The target is agmatine deiminase from Streptococcus.

Target sequence: MMDSPKKLGYHMPAEYEPHHGTLMIWPTRPGSWPFQGKAAKAAFSQIIKTIAEGETVYLLVEQDYLSEAQSYLGDKVVYLDIPTNDAWARDTGPTILLNDKREKLAVDWSFNAWGGAVDGLYQDYEADDQVASRFAEVLEIPVYDAKPFVLEGGAIHSDGQGTILVTESCLLSPGRNPHLSKDEIEIPY

Starting binder sequence: MSKYKYPSVYALRGGKVKPLGRRSRLTKEEIRELARNFVFLAEVLGVETDSEEELFKQLEKQQQI

The two are predicted to dock like this:
Amino acid sequence: MMDSPKKLGYHMPAEYEPHHGTLMIWPTRPGSWPFQGKAAKAAFSQIIKTIAEGETVYLLVEQDYLSEAQSYLGDKVVYLDIPTNDAWARDTGPTILLNDKREKLAVDWSFNAWGGAVDGLYQDYEADDQVASRFAEVLEIPVYDAKPFVLEGGAIHSDGQGTILVTESCLLSPGRNPHLSKDEIEIPY
Amino acid sequence: MSKYKYPSVYALRGGKVKPLGRRSRLTKEEIRELARNFVFLAEVLGVETDSEEELFKQLEKQQQI
Repeated sequence: MMDSPKKLGYHMPAEYEPHHGTLMIWPTRPGSWPFQGKAAKAAFSQIIKTIAEGETVYLLVEQDYLSEAQSYLGDKVVYLDIPTNDAWARDTGPTILLNDKREKLAVDWSFNAWGGAVDGLYQDYEADDQVASRFAEVLEIPVYDAKPFVLEGGAIHSDGQGTILVTESCLLSPGRNPHLSKDEIEIPY
Repeated sequence: MSKYKYPSVYALRGGKVKPLGRRSRLTKEEIRELARNFVFLAEVLGVETDSEEELFKQLEKQQQI
């Protein structure tokens, strides 16, 4: 088994520190993006173009949508053919750690759509759960396997100086919410 | 998804865990799970933390009346 990232000398940098790129996902899921995602694609494209002025944008887009994405963004981004179920890059992408040599390690958390079978926003999240490891593989970043620990990357924040902020709900796993009794809740666990 | 019942944010700093703002009232079992998960999170994210038992005591004490 691999030693922990802490023992190997890695830490989570602050979000405001310079980084080498931004992960984005093309919005194709019909239930999440009405009108074939037209408004979302326009908004995403404006955001992506702005980010791309300052750093590399890695855009996850399946082959069937590549020509469409290219019509919006041209050569402004790096297109990666990595399947997804929805477009939640911050919560499905890896948490990137750095050591003293600025070498990267990608943490691969479990993702279950914020609740899995009990409370999940959607039930087909298998591709989203693989985004972090597949993205790290393409970028040749070594992976620390944190599964089956469920954590959404958007729930943790670092100052890069030894302080971590995290929400309670992410640390108490969905479906193991012990302050909800069977007598108070009709939903089986 | 269950509603946020007074959602809480925790700060892990200098080996200690502190709730920020309003916090949920938790059972001892929930506090122990939380302490265990903080230790794991600290080991993965490269930050200092007290032991699971010390964190359990901190969190339990912070909930006392």

Every structure here is computed, so all statements about binding are predictions rather than measurements.

## Variant 1: L12I and E48H

After the binder changes L12I and E48H, predicted affinity is about the same. Position 12, in the first strand, keeps its backbone hydrogen bond to target I164, and isoleucine adds side-chain packing there. In a loop, H48 gives up the glutamate's salt bridge to target K6, while binder Y10 loses its hydrogen bond to target E168. Gains and losses may cancel. The starting design remains the current lead.

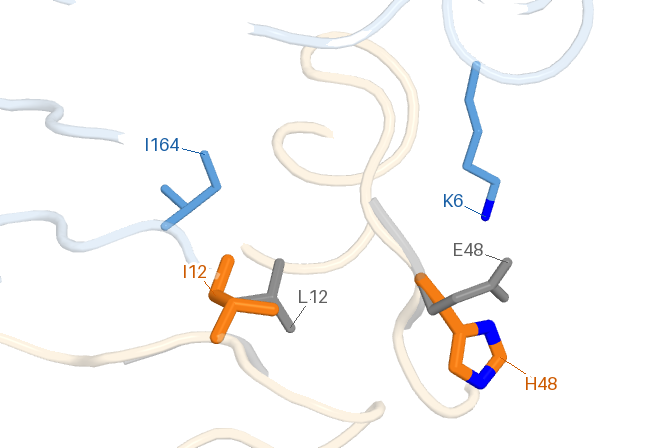
L12I and E48H beside target K6 and I164, with old side chains in gray, new ones in orange and target residues in blue. The close-ups each come from a single predicted structure, whose polar contacts are dashed; the text follows the consensus of the predictions, so the two can differ.

## Variant 2: L12Y and V47D

The thing to know about L12Y with V47D is that the pair is predicted to weaken the interaction. Y12 preserves the strand's backbone bond. In the loop after the binder's helix, D47 keeps a backbone bond to target K6 but loses valine's packing against target G162 and I164, and binder E48 loses its salt bridge. A carboxylate probably suits this nonpolar spot poorly, though the tyrosine may contribute.

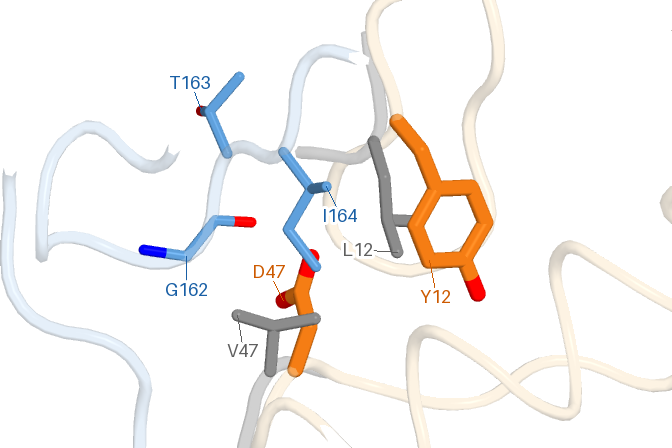
V47D and L12Y with target G162, T163 and I164.

## Variant 3: L12I and E30H

With L12I and E30H, modelled binding remains comparable. I12 again packs against target I164. On the binder's helix, E30 only grazes target L172 and H179, whereas histidine rests on target I185. These added contacts bring no clear benefit, and neither change is kept.

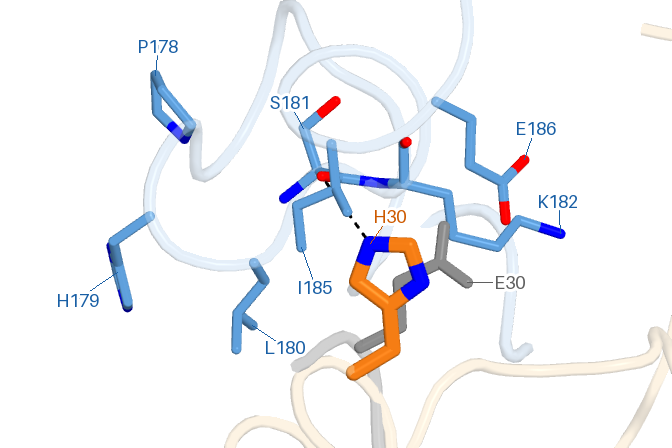
E30H near target residues P178 to K182, I185 and E186.

## Variant 4: P7N and E33R

Against the current lead, P7N with E33R is predicted to make a better binder. Loop residue P7 has no stable contact, but N7 hydrogen-bonds through its backbone to target E168, plausibly because it has the amide hydrogen proline lacks. Nearby, binder Y6 settles onto target L172 and S173.

On the helix, E33 simply packs against target L172. The longer arginine retains that contact, reaches target P178 and donates a hydrogen bond to the L172 backbone, which a charged glutamate cannot do. Either change could account for the gain, and both are carried forward in the new lead.

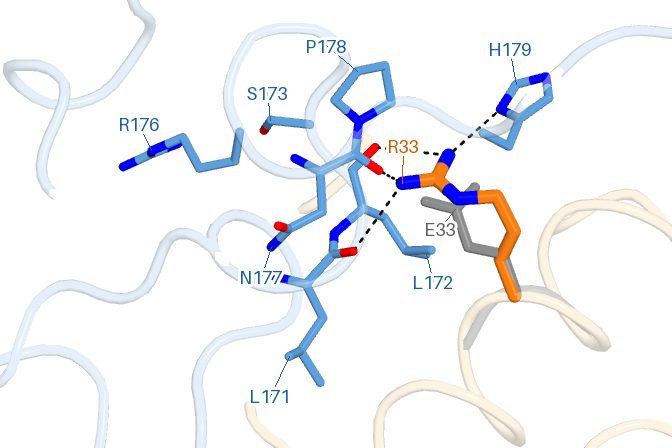
E33R with target L172, P178 and their neighbors.

## Variant 5: L20Y and F40V

After L20Y and F40V, computed affinity is essentially unchanged. L20, in the binder's second strand, only brushes target L165, and tyrosine finds no lasting partner. On the helix, V40 keeps the phenylalanine's contact with target F149 and also meets I187, suggesting that this site does not require a ring. The lead stands.

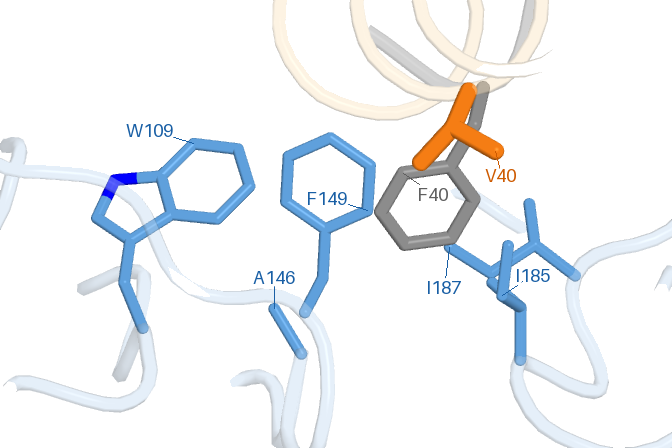
F40V among target W109, A146, F149, I185 and I187.

## Variant 6: Y6L and L45F

Y6L and L45F together are predicted to weaken the interaction. Binder Y6 lies across target E168, S169, L172 and S173. Leucine loses that patch, binder Y4 takes over part of it, and binder N7 and S8 each lose a backbone bond to target E168.

At the helix end, F45 retains leucine's contacts with target M12, W109, I156 and I164 and adds L151, while binder V44 loses target Y144. The cost could come from the rearranged loop, a crowded pocket or both.

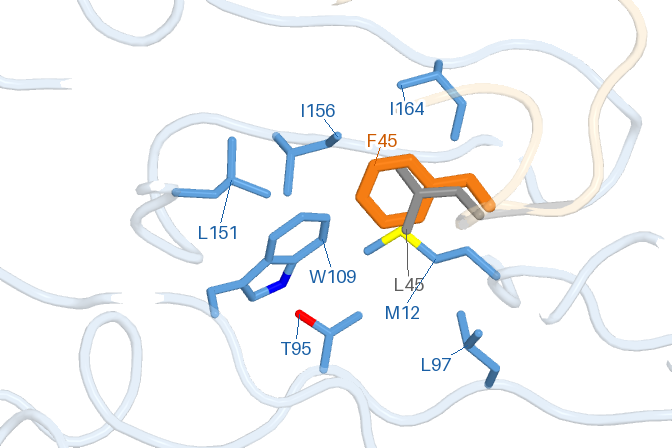
L45F with target M12, W109, L151, I156, I164 and nearby residues.

## Variant 7: Y6L and L41F

With Y6L and L41F, predicted binding deteriorates sharply. This time L6 keeps the tyrosine's partners, although binder S8 again loses a bond to target E168. Helix residue L41 packs against target W109 and V166; phenylalanine keeps V166 but trades W109 for L151, I156 and I164. Binder V47 also loses target G162. The larger ring may be wedging into space that its neighbors need.

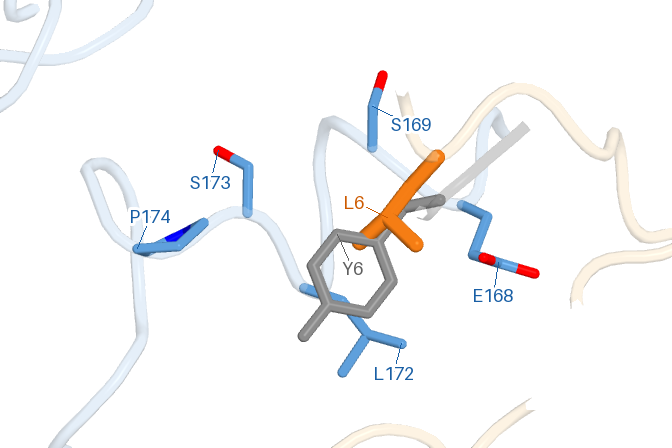
Y6L beside target E168, S169, L172, S173 and P174.

## Variant 8: Y10E and L41F

Compared with the current lead, Y10E with L41F is predicted to give a far poorer binder. In the first strand, E10 keeps the backbone bond to target V166 but replaces tyrosine's hydrogen bond to target E168 with a close approach of like charges. F41 shifts as before, and binder L45 and V47 lose target I156 and G162, respectively. Two large losses cast suspicion on L41F, but it is never tested alone, and repulsion may add to this one.

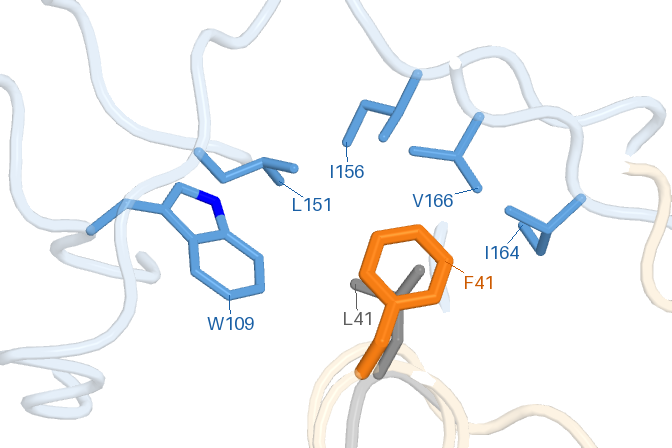
L41F among target W109, L151, I156, I164 and V166.

## Variant 9: R33H and G46F

After R33H and G46F, expected affinity is much lower. The binder cannot be placed reliably, so there are no new contacts to interpret. Histidine may be too short to reproduce arginine's hold on target L172 and P178. Binder G46, just past the helix, lightly touches target K6, Y10 and H11, and phenylalanine may lack the room or backbone freedom needed there.

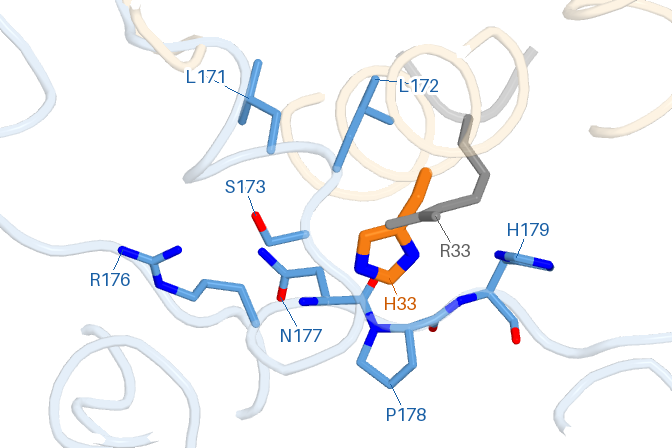
R33H laid onto the earlier design's pose, near target L172 and P178.

## Variant 10: S8N and E29K

The pair S8N and E29K is predicted to leave the interaction much as it is. Loop position 8 bonds to target E168 through its backbone, which asparagine does just as serine does. On the helix, E29 has no regular partner, and lysine only skims target E186. Neither change is retained.

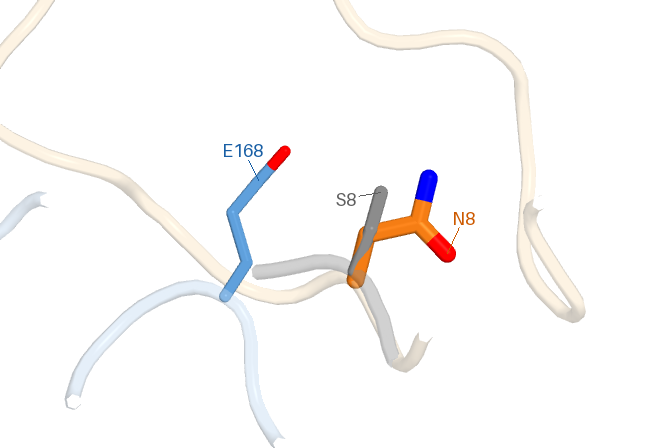
S8N next to target E168.

## Variant 11: L34Y and T49W

Following L34Y and T49W, modelled binding deteriorates. Helix residue L34 sits against target L171 and L172; tyrosine keeps both and extends to E168. Loop position 49 hardly touches target K6 with either side chain, but binder V47 loses its backbone bond to that lysine. Added bulk may disturb the fit, although the contacts give no clear explanation.

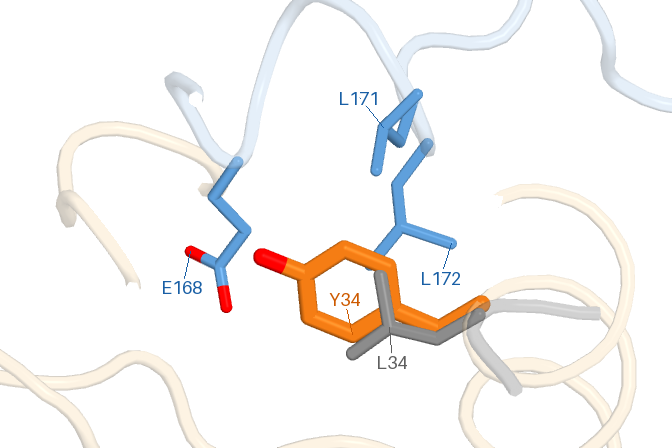
L34Y with target E168, L171 and L172.

## Variant 12: E30Y and E43Q

Relative to the current lead, E30Y with E43Q is predicted to yield a poorer binder. Both lie on the helix. Y30 turns a glancing contact with target L172 into packing, while binder Y6 loses target E168, S169 and L172, so the tyrosines may compete. Q43 keeps its hydrogen bonds to target S4 and K6 but no longer packs against S4. It also removes a negative charge near that lysine, another possible cost.

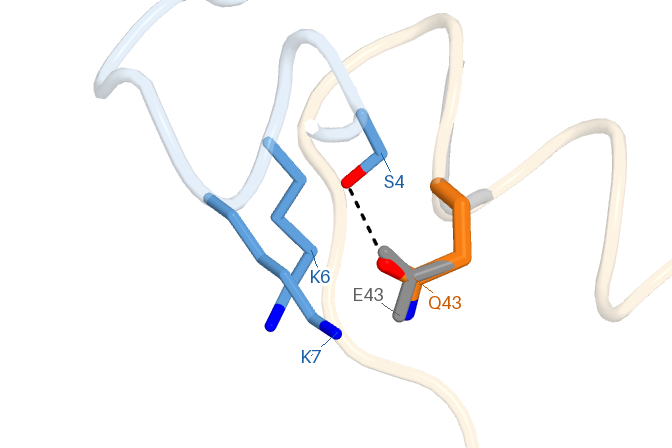
E43Q beside target S4, K6 and K7.

## Variant 13: Y10W and N37A

After Y10W and N37A, predicted affinity is higher. W10 preserves the backbone bond to target V166 and both the packing and hydrogen bond to target E168. Like tyrosine, tryptophan offers a ring and a donor to this acidic residue.

On the helix, A37 gives up asparagine's hydrogen bond to the target L171 backbone and packs against both F149 and L171. A small nonpolar group may suit this hydrophobic surface better. Binder L26 and R33 gain contacts with target E168 and L180, respectively, while binder S8 and F38 lose some. The two changes cannot be credited separately, and both enter the new lead.

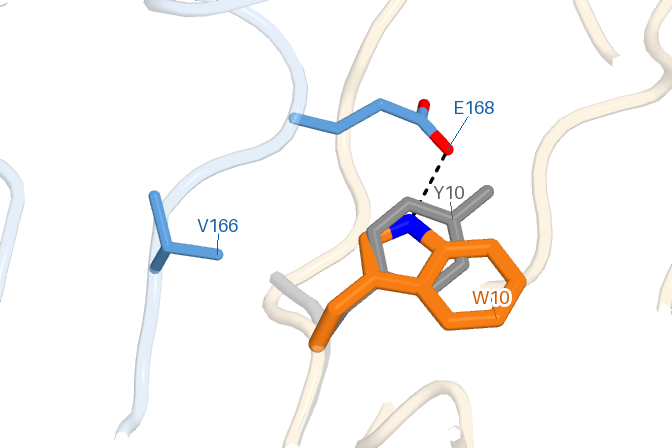
Y10W with target V166 and E168.

## Variant 14: K3P and L20V

K3P and L20V together are predicted to have little effect on the interaction. Position 3, in the binder's opening loop, stays out of steady contact, and V20 grazes target L165 just as leucine does. Both sites appear peripheral, and the lead is unchanged.

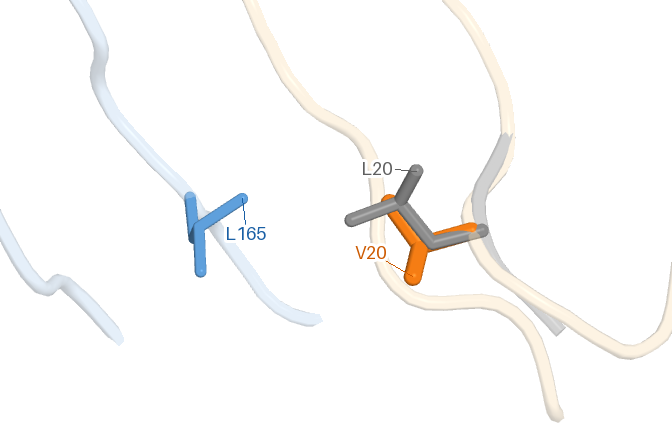
L20V near target L165.

## Variant 15: V9T and S24D

With V9T and S24D, computed binding remains comparable. In the first strand, threonine resembles valine in shape and makes the same faint contacts with target L165, V166 and T167. Loop residue D24 loses serine's hydrogen bond to target E168, suggesting that this bond matters little. Neither change is adopted.

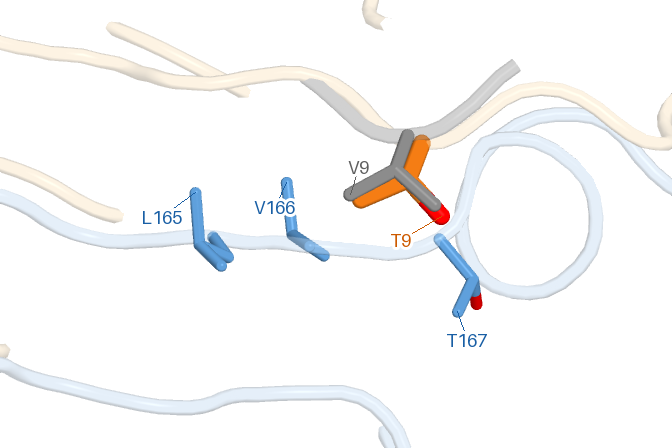
V9T alongside target L165, V166 and T167.

## Variant 16: A42V and L45I

Against the current lead, A42V with L45I is predicted to leave a much poorer binder, with no dependable bound arrangement. In the lead, A42 only brushes target K6, while L45 bonds to the target M12 backbone and fills the pocket by W109, I156 and I164. Both new side chains branch close to the backbone, which helices tolerate less well. That, or a misfit in the pocket, may explain the loss.

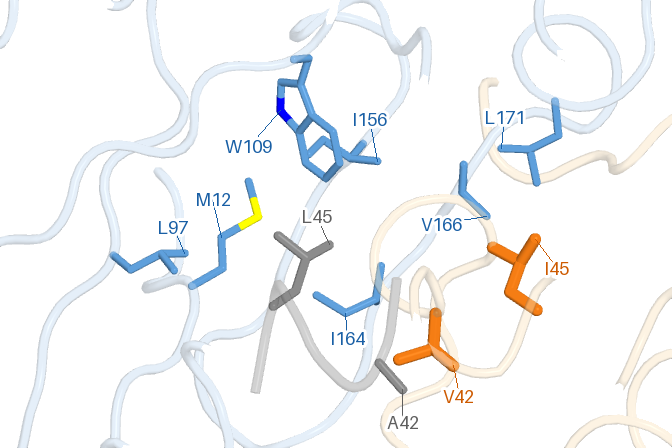
L45I and A42V laid onto the earlier design's pose, with target M12, W109, I156, I164 and nearby residues.

## What the target asks of a binder

The best design is variant 13, which carries P7N, Y10W, E33R and N37A and is predicted to bind far better than the start.

Final binder sequence: MSKYKYNSVWALRGGKVKPLGRRSRLTKEEIRRLARAFVFLAEVLGVETDSEEELFKQLEKQQQI

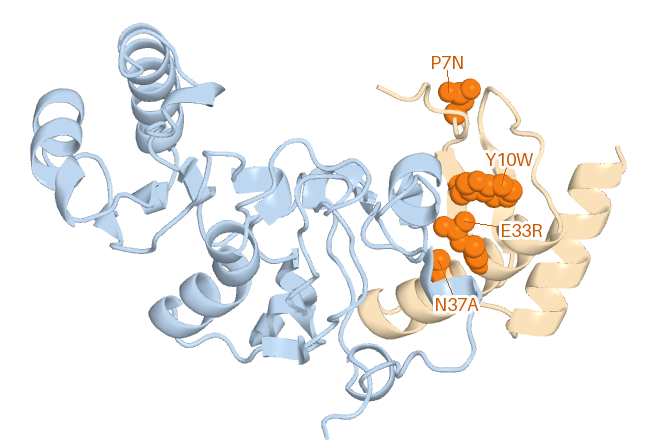
The final complex, with the target pale blue, the binder pale orange and side chains that differ from the start as orange spheres.

The predictions favor a binder that pairs its backbone at positions 8, 10 and 12 with target E168, V166 and I164. Around target E168, they favor tyrosine at binder position 6, a non-proline residue at 7 and an aromatic hydrogen-bond donor at 10, rather than an acid.

Along the binder's helix, they favor arginine at 33 reaching target L172 and P178, leucine at 34, and alanine at 37 against target F149 and L171. Position 40 accepts phenylalanine or valine. Leucines at 41 and 45 fit the hydrophobic surface around target W109, supported by binder V44 and V47, while binder E43 lies by target S4 and K6.

Because the changes come in pairs, these individual preferences are inferences. The predictions argue against larger rings at binder positions 34, 41 and 45, extra branching at 42 and 45, bulk at 46 and an acid at 47. Extra contacts at the margins bring little predicted benefit, and preserving the fit of the hydrophobic core appears to matter more.